User: The target is a bacterial carboxymuconolactone decarboxylase: MFDRFEKGLEQRKATLGADYVEANLAKADDFNRPFQEAMTEWCWGFGWGDEAIDAPTRSLMNLAMIGALGKMHEWELHCKGALRNGVTKEQIRAACHIVAIYAGVPAGVDCFRSARKVLEEAGEL
The starting antibody Fv is: VH: EVQLVESGGGLVQPGGSLRLSCAASGFKLKFYIISWVRQAPGKGLEWVASIYPPKKKIDYADSVKGRFTISADTSKNTAYLQMNSLRAEDTAVYYCARSEQFFNKIDLWGQGTLVTVSS VL: DIQMTQSPSSLSASVGDRVTITCRASQDIERKLAWYQQKPGKAPKLLIYSASFLQSGVPSRFSGSGSGTDFTLTISSLQPEDFATYYCQQTRIDPFTFGQGTKVEIK

Predicted structure:
């Protein structure tokens, strides 16, 4: 799909924040630019562009998977993205519970800690 | 450099019209809420109108509803405020402002453009 | 619309003083409140968002607190450059209305 990159870039900015994404792309160099471009096209264009699952639901799925993997820097970015996509704090709490149940209580505790940080900054707690 | 630049202010008679422009540079305005906030001489800040282009969401203050129209041309990275049926109480400095939807904080202001409604 | 009421409308203080400005919302706005500083002839500048979070580049002598309907901006040790008018803005429900402002002057 020859326009998948542009669709991916728009979705990435809409989810993670335009300022954040533009800063990351501005820092890209010869070493990591191919990865940045491939991720934008495949993750954000192909994956997030698939309308079978809407953006709020995809955000919740990502929070569960990233939380289970323990990737907490990415988790905080996607927690903010979930709020941008209309996910509520109650739904974020439910996602943290799912991580605790299926990936273990320590992973769930990490998710709750990161969720509190993000929600407090957003004025939701 | 990230900035907003207003233009189109000036002197106009009551009942007249003006169109204000807000040119964005260094970022794409289509990802942000763009607002007009005005300040009458010696007075406080008054929100006037806002537009969020992705959802085509437009809101107006009651004091300007029916007279003012906010719009955006994302291809030109510019927002507009069409002001019709101007009154003396519309005299103010008009600021263009940017907010990110998640935080709803205004993190970028233009320098303002003066609109004077006087005979 | 949510009405935002600031007090006092003006105050005079000396350099080094602790200054407190309050803002009351006509209904619950959670912690969705911002504070702005405006100097004469200039555009406003964001100080605080989400009631208590300091915007990048703002001196730590500025702080905010509160939730629900009652909010406070505090300047712990007033500096000469803090002469300005301060505005609160609720950011929960469109339209995001401003308080009427508080002017801070040096004695």
């Amino acid at each position: 799909m020859f326009d998948r990159f542009e669709k991916g870039l728009e979705q990435r900015k809409a989810t993670l924040g335009a300022d954040y994404v533009e800063a990351n792309l501005a820092k890209a160099d010869d070493f990591n630019r191919p990865f940045q471009e491939a991720m934008t096209e495949w993750c954000w264009g192909f994956g997030w562009g698939d309308e079978a699952i809407d953006a709020p639901t995809r955000s919740l799925m990502n929070l569960a998977m990233i939380g289970a993997l323990g990737k907490m820097h990415e988790w905080e970015l996607h927690c903010k993205g979930a709020l941008r996509n209309g996910v509520t704090k109650e739904q974020i709490r439910a996602a943290c519970h799912i991580v605790a149940i299926y990936a273990g209580v320590p992973a769930g505790v990490d998710c709750f800690r990161s969720a509190r940080k993000v929600l407090e900054e957003a004025g939701e707690l | 450099e990230v900035q907003l630049v207003e233009s189109g202010g000036g002197l106009v008679q009551p009942g007249g019209s003006l169109r204000l422009s807000c040119a964005a540079s260094g970022f794409k305005l289509k990802f942000y809420i763009i607002s007009w906030v005005r300040q009458a001489p010696g007075k406080g800040l008054e929100w006037v109108a806002s537009i969020y282009p992705p959802k085509k969401k437009i809101d107006y203050a009651d004091s300007v509803k029916g007279r003012f129209t906010i719009s955006a041309d994302t291809s030109k990275n510019t927002a507009y405020l069409q002001m019709n049926s101007l009154r003396a109480e519309d005299t103010a400095v008009y600021y263009c402002a940017r907010s990110e939807q998640f935080f709803n904080k205004i993190d970028l202001w233009g320098q303002g453009t003066l609109v004077t409604v006087s005979s | 619309d949510i009405q935002m009421t600031q007090s006092p409308s003006s105050l005079s203080a000396s350099v080094g003083d602790r200054v407190t400005i309050t803002c009351r919302a006509s209904q619950d706005i959670e912690r969705k409140l911002a504070w702005y500083q405006q100097k004469p002839g200039k555009a406003p500048k964001l100080l605080i968002y989400s009631a208590s979070f300091l915007q990048s580049g703002v001196p730590s002598r500025f702080s905010g607190s509160g939730s629900g309907t009652d909010f406070t901006l505090t300047i712990s040790s007033l500096q000469p450059e803090d002469f300005a008018t301060y505005y609160c803005q609720q950011t929960r429900i469109d339209p995001f209305t401003f308080g009427q402002g508080t002017k801070v002057e040096i004695k």
Where do they meet?

Model: Numbering each chain sequentially, the site spans target helix residues around Glu10 to Asp19 and Lys80 to Arg84, plus the C-terminal stretch from Glu120 to Leu125. Heavy Lys30, Phe31 and Tyr32 meet the first patch, heavy Glu100 and Phe102 meet the second, and the light chain covers most of the acidic tail. All structures and outcomes here come from computation, not measurement.

User: With the starting design as the reference, what does heavy Phe31→Tyr do?

Model: It is predicted to be harmless, with no real gain. Either ring at this CDR-H1 position rests against target Glu10, Lys13 and Ala18, so the hydroxyl appears to add nothing. The reference stays.

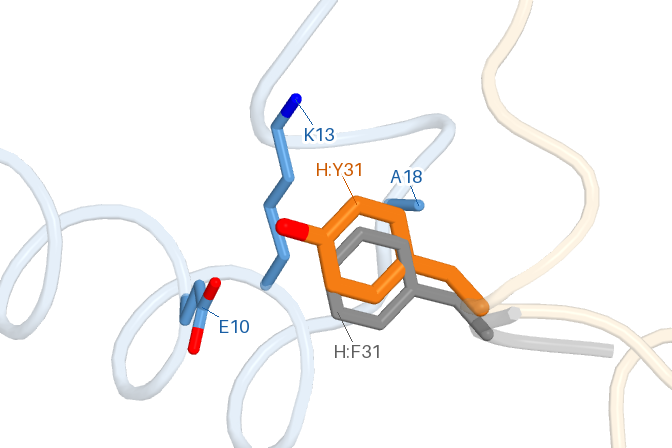
Heavy Phe31→Tyr is shown with the old side chain gray, the new one orange, and target Glu10, Lys13 and Ala18 blue. Each close-up shows one of several predicted models, with close polar atoms joined by dashes; only those that persist from model to model count as bonds in the text.

User: What about light Glu30→Asn with light Ser50→Tyr?

Model: The pair is computed to be strongly unfavorable and is dropped. In the reference, light Glu30 lies near the like-charged target Glu124, and light Ser50 hydrogen-bonds to the backbone of target Glu121 and Gly123. Tyrosine may be too bulky for that spot, but this design has no reliable pose, and neither substitution is tested alone.

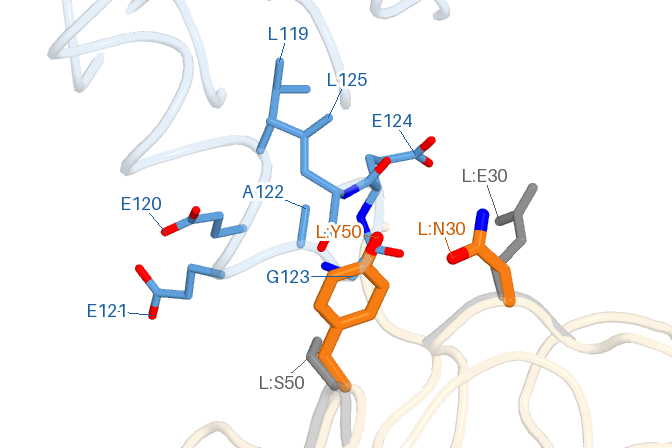
Light Ser50→Tyr and Glu30→Asn are overlaid on the reference pose beside target Leu119 to Leu125.

User: And heavy Phe102→Tyr with heavy Phe103→Leu?

Model: This CDR-H3 pair is predicted to be helpful, and the design becomes the reference. Heavy Tyr102 keeps the ring's contacts with target Lys80, Leu83, Arg84 and Ala122, while heavy Leu103 reaches target Ala122 in addition to Glu121. A better fit may outweigh the loss of the salt bridge between heavy Arg98 and target Asp19, though the credit cannot be divided.

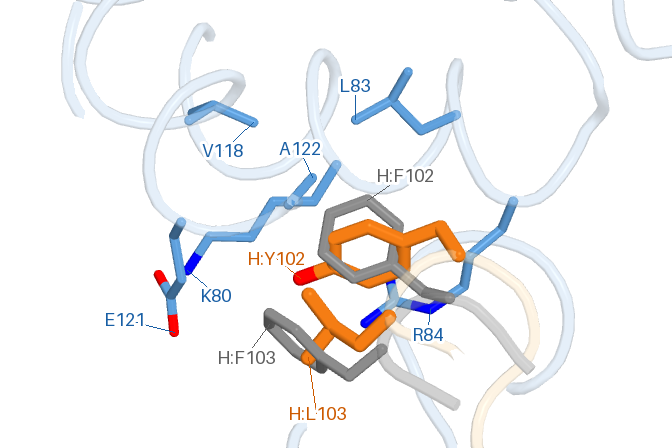
Heavy Phe102→Tyr and Phe103→Leu appear with target Lys80, Leu83, Arg84, Val118, Glu121 and Ala122.

User: How does light Phe53→Tyr fare?

Model: It is computed to be neutral, so the reference keeps phenylalanine. Both rings at this CDR-L2 position lie against target Glu120 and Glu121, and the hydroxyl finds no new partner.

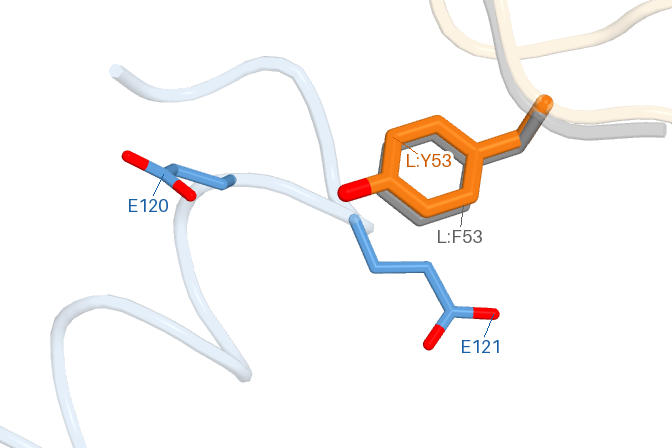
Light Phe53→Tyr is drawn beside target Glu120 and Glu121.

User: What happens with heavy Lys55→Arg and light Glu30→Leu?

Model: Together they are computed to be favorable, and both enter the reference. Heavy Lys55 in CDR-H2 only grazes target Arg84 to Gly86, whereas arginine hydrogen-bonds to the backbone of target Arg84. Heavy Gln101 also settles against that residue. Light Leu30 makes little contact but removes a negative charge near target Glu124. The gain could come from the new contacts, reduced repulsion or both.

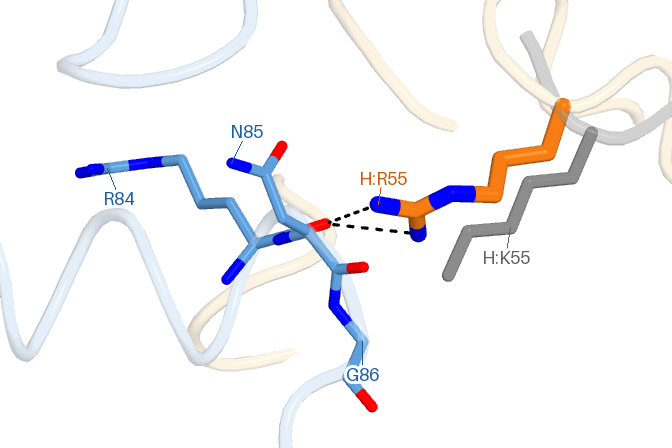
Heavy Lys55→Arg is shown with target Arg84, Asn85 and Gly86.

User: What about heavy Arg55→Gly with heavy Tyr102→Phe?

Model: That combination is predicted to be harmful, and the reference stands. Glycine gives up the backbone bond to target Arg84, and heavy Gln101 loses its packing there, although light Lys32 gains a bond to the backbone of target Ala122. Heavy Phe102 touches the same residues as tyrosine, which hints at glycine as the cause without isolating it.

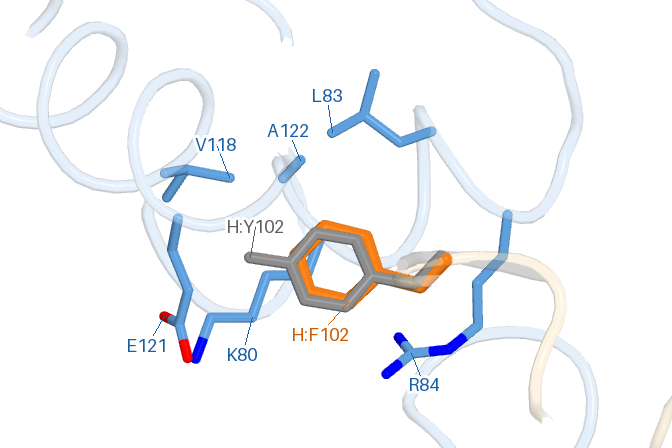
Heavy Tyr102→Phe appears among target Lys80, Leu83, Arg84, Val118 and Ala122.

User: And heavy Tyr102→Pro with light Leu30→Phe?

Model: This design is computed to be very unfavorable and is set aside. Heavy Tyr102 spreads across target Lys80, Leu83, Arg84, Val118 and Ala122, but proline reaches only Leu83. Heavy Glu100 also comes near the like-charged target Asp19. Light residue 30 merely brushes the target either way, so the lost ring and a constrained CDR-H3 backbone seem the likelier causes.

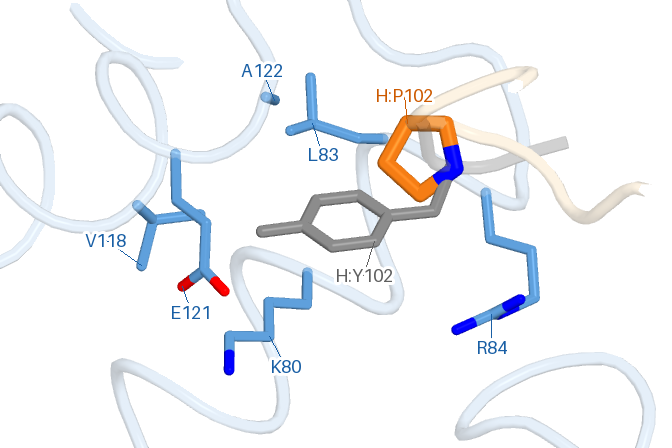
Heavy Tyr102→Pro is drawn with target Lys80, Leu83, Arg84, Val118 and Ala122.

User: What do heavy Arg55→Glu and light Ser50→Asp do?

Model: They are predicted to be severely harmful, and neither is kept. Both original side chains hydrogen-bond to target backbone, heavy Arg55 at Arg84 and light Ser50 at Glu121 and Gly123. Carboxylates cannot donate such bonds, and the acidic tail may repel light Asp50. This remains an inference, since the design cannot be placed with confidence.

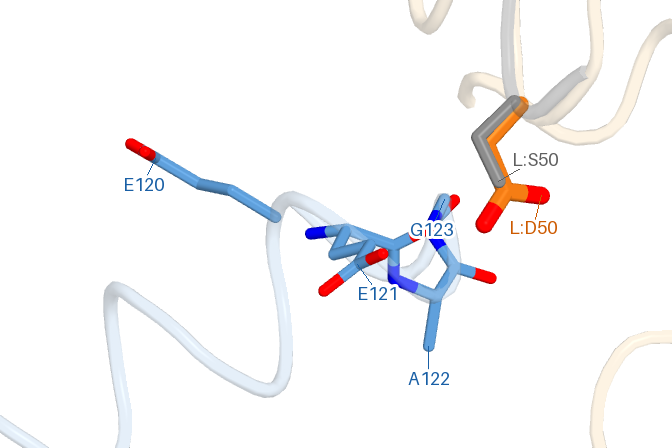
Light Ser50→Asp is superimposed on the reference pose near target Glu120 to Gly123.

User: How about heavy Gln101→Gly?

Model: The substitution is predicted to be helpful and joins the reference. The contacts do not explain why: packing against target Arg84 fades to a faint touch, heavy Arg55 loses its backbone bond there, and light Tyr49 loses packing against target Glu121. Glycine may let CDR-H3 adopt a less strained shape.

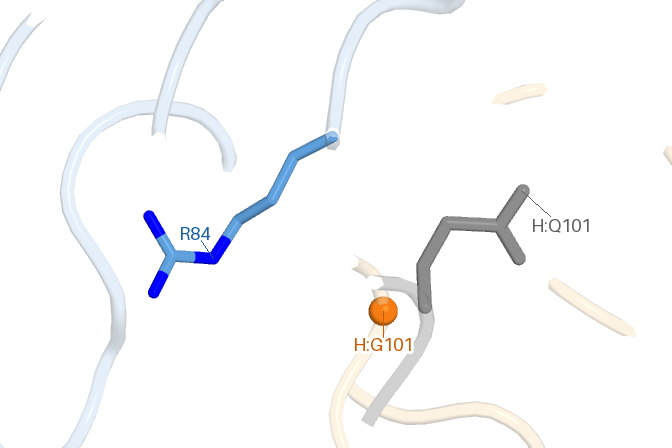
Heavy Gln101→Gly is shown next to target Arg84.

User: What follows from heavy Tyr52→Glu with light Leu30→Tyr?

Model: The result is computed to be highly unfavorable, leaving the reference unchanged. Heavy residue 52 loses its slight contact with target Arg84, and light residue 30 still only skims target Lys89, Gly123 and Glu124. Heavy Pro54 leaves target Ala14, while heavy Arg55 regains its backbone bond. These shifts hardly explain so large a drop; perhaps heavy Tyr52 supports the shape of CDR-H2.

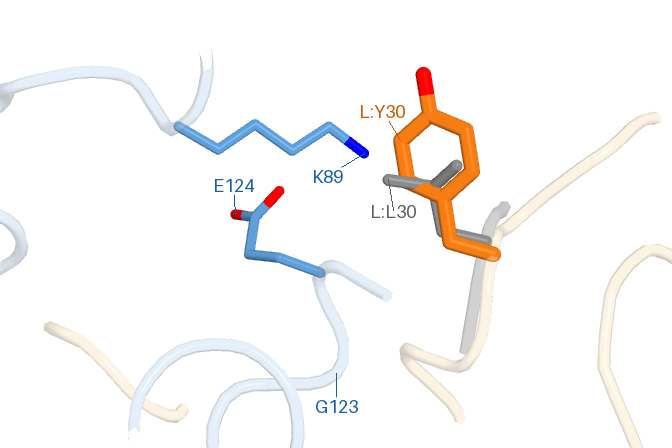
Light Leu30→Tyr appears with target Lys89, Gly123 and Glu124.

User: And heavy Tyr102→Asp with light Lys32→Tyr?

Model: This pair is predicted to be very harmful and is not carried forward. It removes both the ring lying on target Lys80, Leu83 and Arg84 and the positive charge paired with target Glu124. Either loss could matter, but no dependable pose shows what the new side chains do.

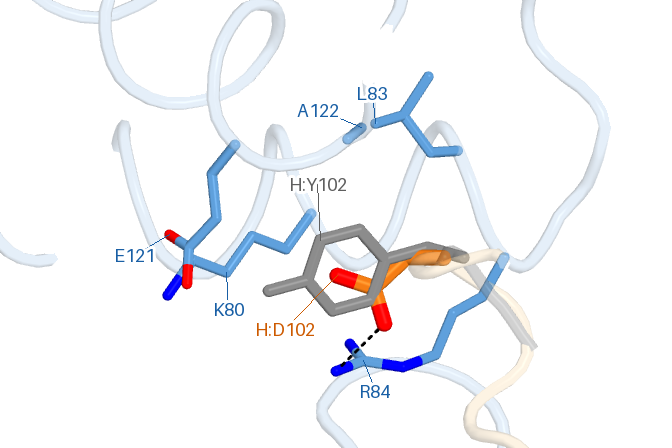
Heavy Tyr102→Asp is laid onto the reference pose beside target Lys80, Leu83 and Arg84.

User: What about heavy Phe31→Leu with light Lys32→Ala?

Model: These are computed to be strongly unfavorable, so the reference holds. Heavy Phe31 covers target Glu10, Lys13, Ala14 and Ala18, whereas leucine retains only Lys13. Light Ala32 trades the salt bridge to target Glu124 for a bond between its backbone and that of target Gly123. Light Arg31 and Tyr49 also lose hydrogen bonds. Thinner contact at both patches probably contributes.

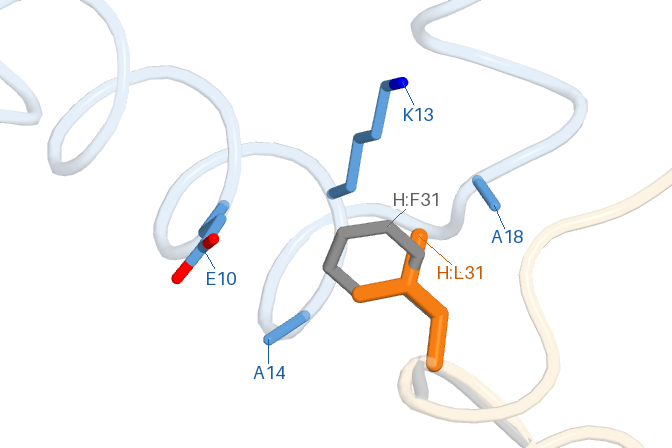
Heavy Phe31→Leu is drawn with target Glu10, Lys13, Ala14 and Ala18.

User: How do heavy Pro54→Val and light Phe53→Tyr fare?

Model: They are predicted to be harmless but bring no advantage, and are not adopted. Valine sits on target Ala14 as proline does, and the light-chain ring stays on target Glu120 and Glu121. Heavy Arg55 gains hydrogen bonds to target Asn85 and the backbone of Ala14 and Arg84, while heavy Lys30 loses packing against target Glu10.

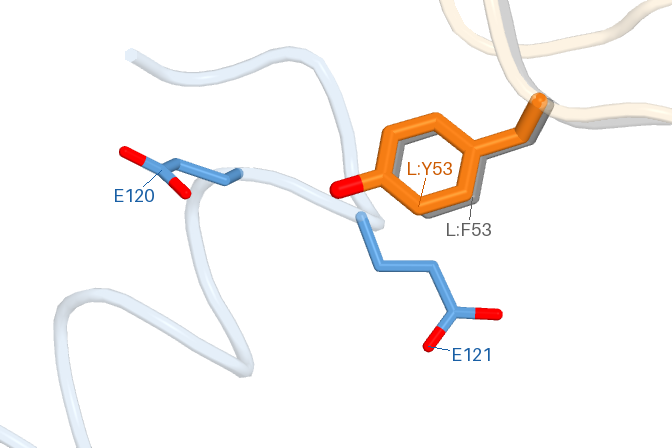
Light Phe53→Tyr is shown alongside target Glu120 and Glu121.

User: And heavy Pro54→Val with heavy Asp107→Glu?

Model: This design is computed to be neutral, and the reference remains. Valine again meets target Ala14, and neither acid at heavy position 107 has a lasting target contact. Heavy Arg55 gains the same hydrogen bonds, perhaps offset by lost packing of heavy Phe31 on target Ala14 and heavy Leu103 on target Glu121.

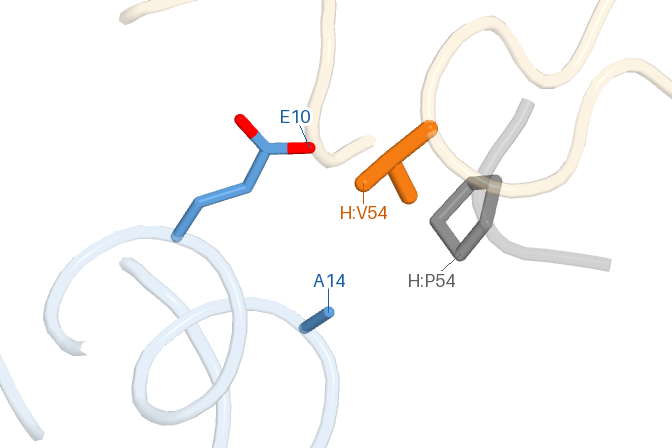
Heavy Pro54→Val appears beside target Glu10 and Ala14.

User: Which design is best overall?

Model: It is the one carrying heavy Lys55→Arg, Gln101→Gly, Phe102→Tyr and Phe103→Leu, plus light Glu30→Leu. It is computed to be far more favorable than the start, with a confidently predicted interface.
Its sequence is: VH: EVQLVESGGGLVQPGGSLRLSCAASGFKLKFYIISWVRQAPGKGLEWVASIYPPRKKIDYADSVKGRFTISADTSKNTAYLQMNSLRAEDTAVYYCARSEGYLNKIDLWGQGTLVTVSS VL: DIQMTQSPSSLSASVGDRVTITCRASQDILRKLAWYQQKPGKAPKLLIYSASFLQSGVPSRFSGSGSGTDFTLTISSLQPEDFATYYCQQTRIDPFTFGQGTKVEIK

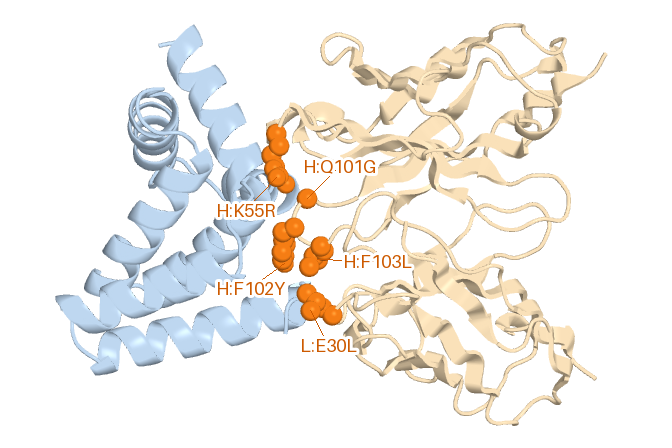
The whole final complex shows the target in pale blue, the binder in pale orange, and side chains that differ from the start as orange spheres.

User: What does this target want from a binder?

Model: The predictions favor aromatic rings at heavy 31, against target Glu10 to Ala18, and heavy 102, against target Lys80, Leu83 and Arg84. Around them, heavy Lys30 and Glu100 pair with target Glu10 and Arg84, and heavy Tyr32 bonds to target Asp19, though those positions are never varied. Glycine is favored at heavy 101, while heavy Arg55 and Leu103 have support only from paired substitutions.

Along the target's acidic tail, the predictions favor a positive charge at light 32, a small hydrogen-bond donor at light 50 and possibly an uncharged residue at light 30. Light Arg31 and Tyr49 add hydrogen bonds, and light 53 accepts phenylalanine or tyrosine.

They argue against removing the heavy-chain rings at 31, 52 or 102, placing bulk or acid at light 50, and putting glycine or glutamate at heavy 55, although each warning rests on paired changes. Extra hydrogen bonds alone do not guarantee better predicted binding.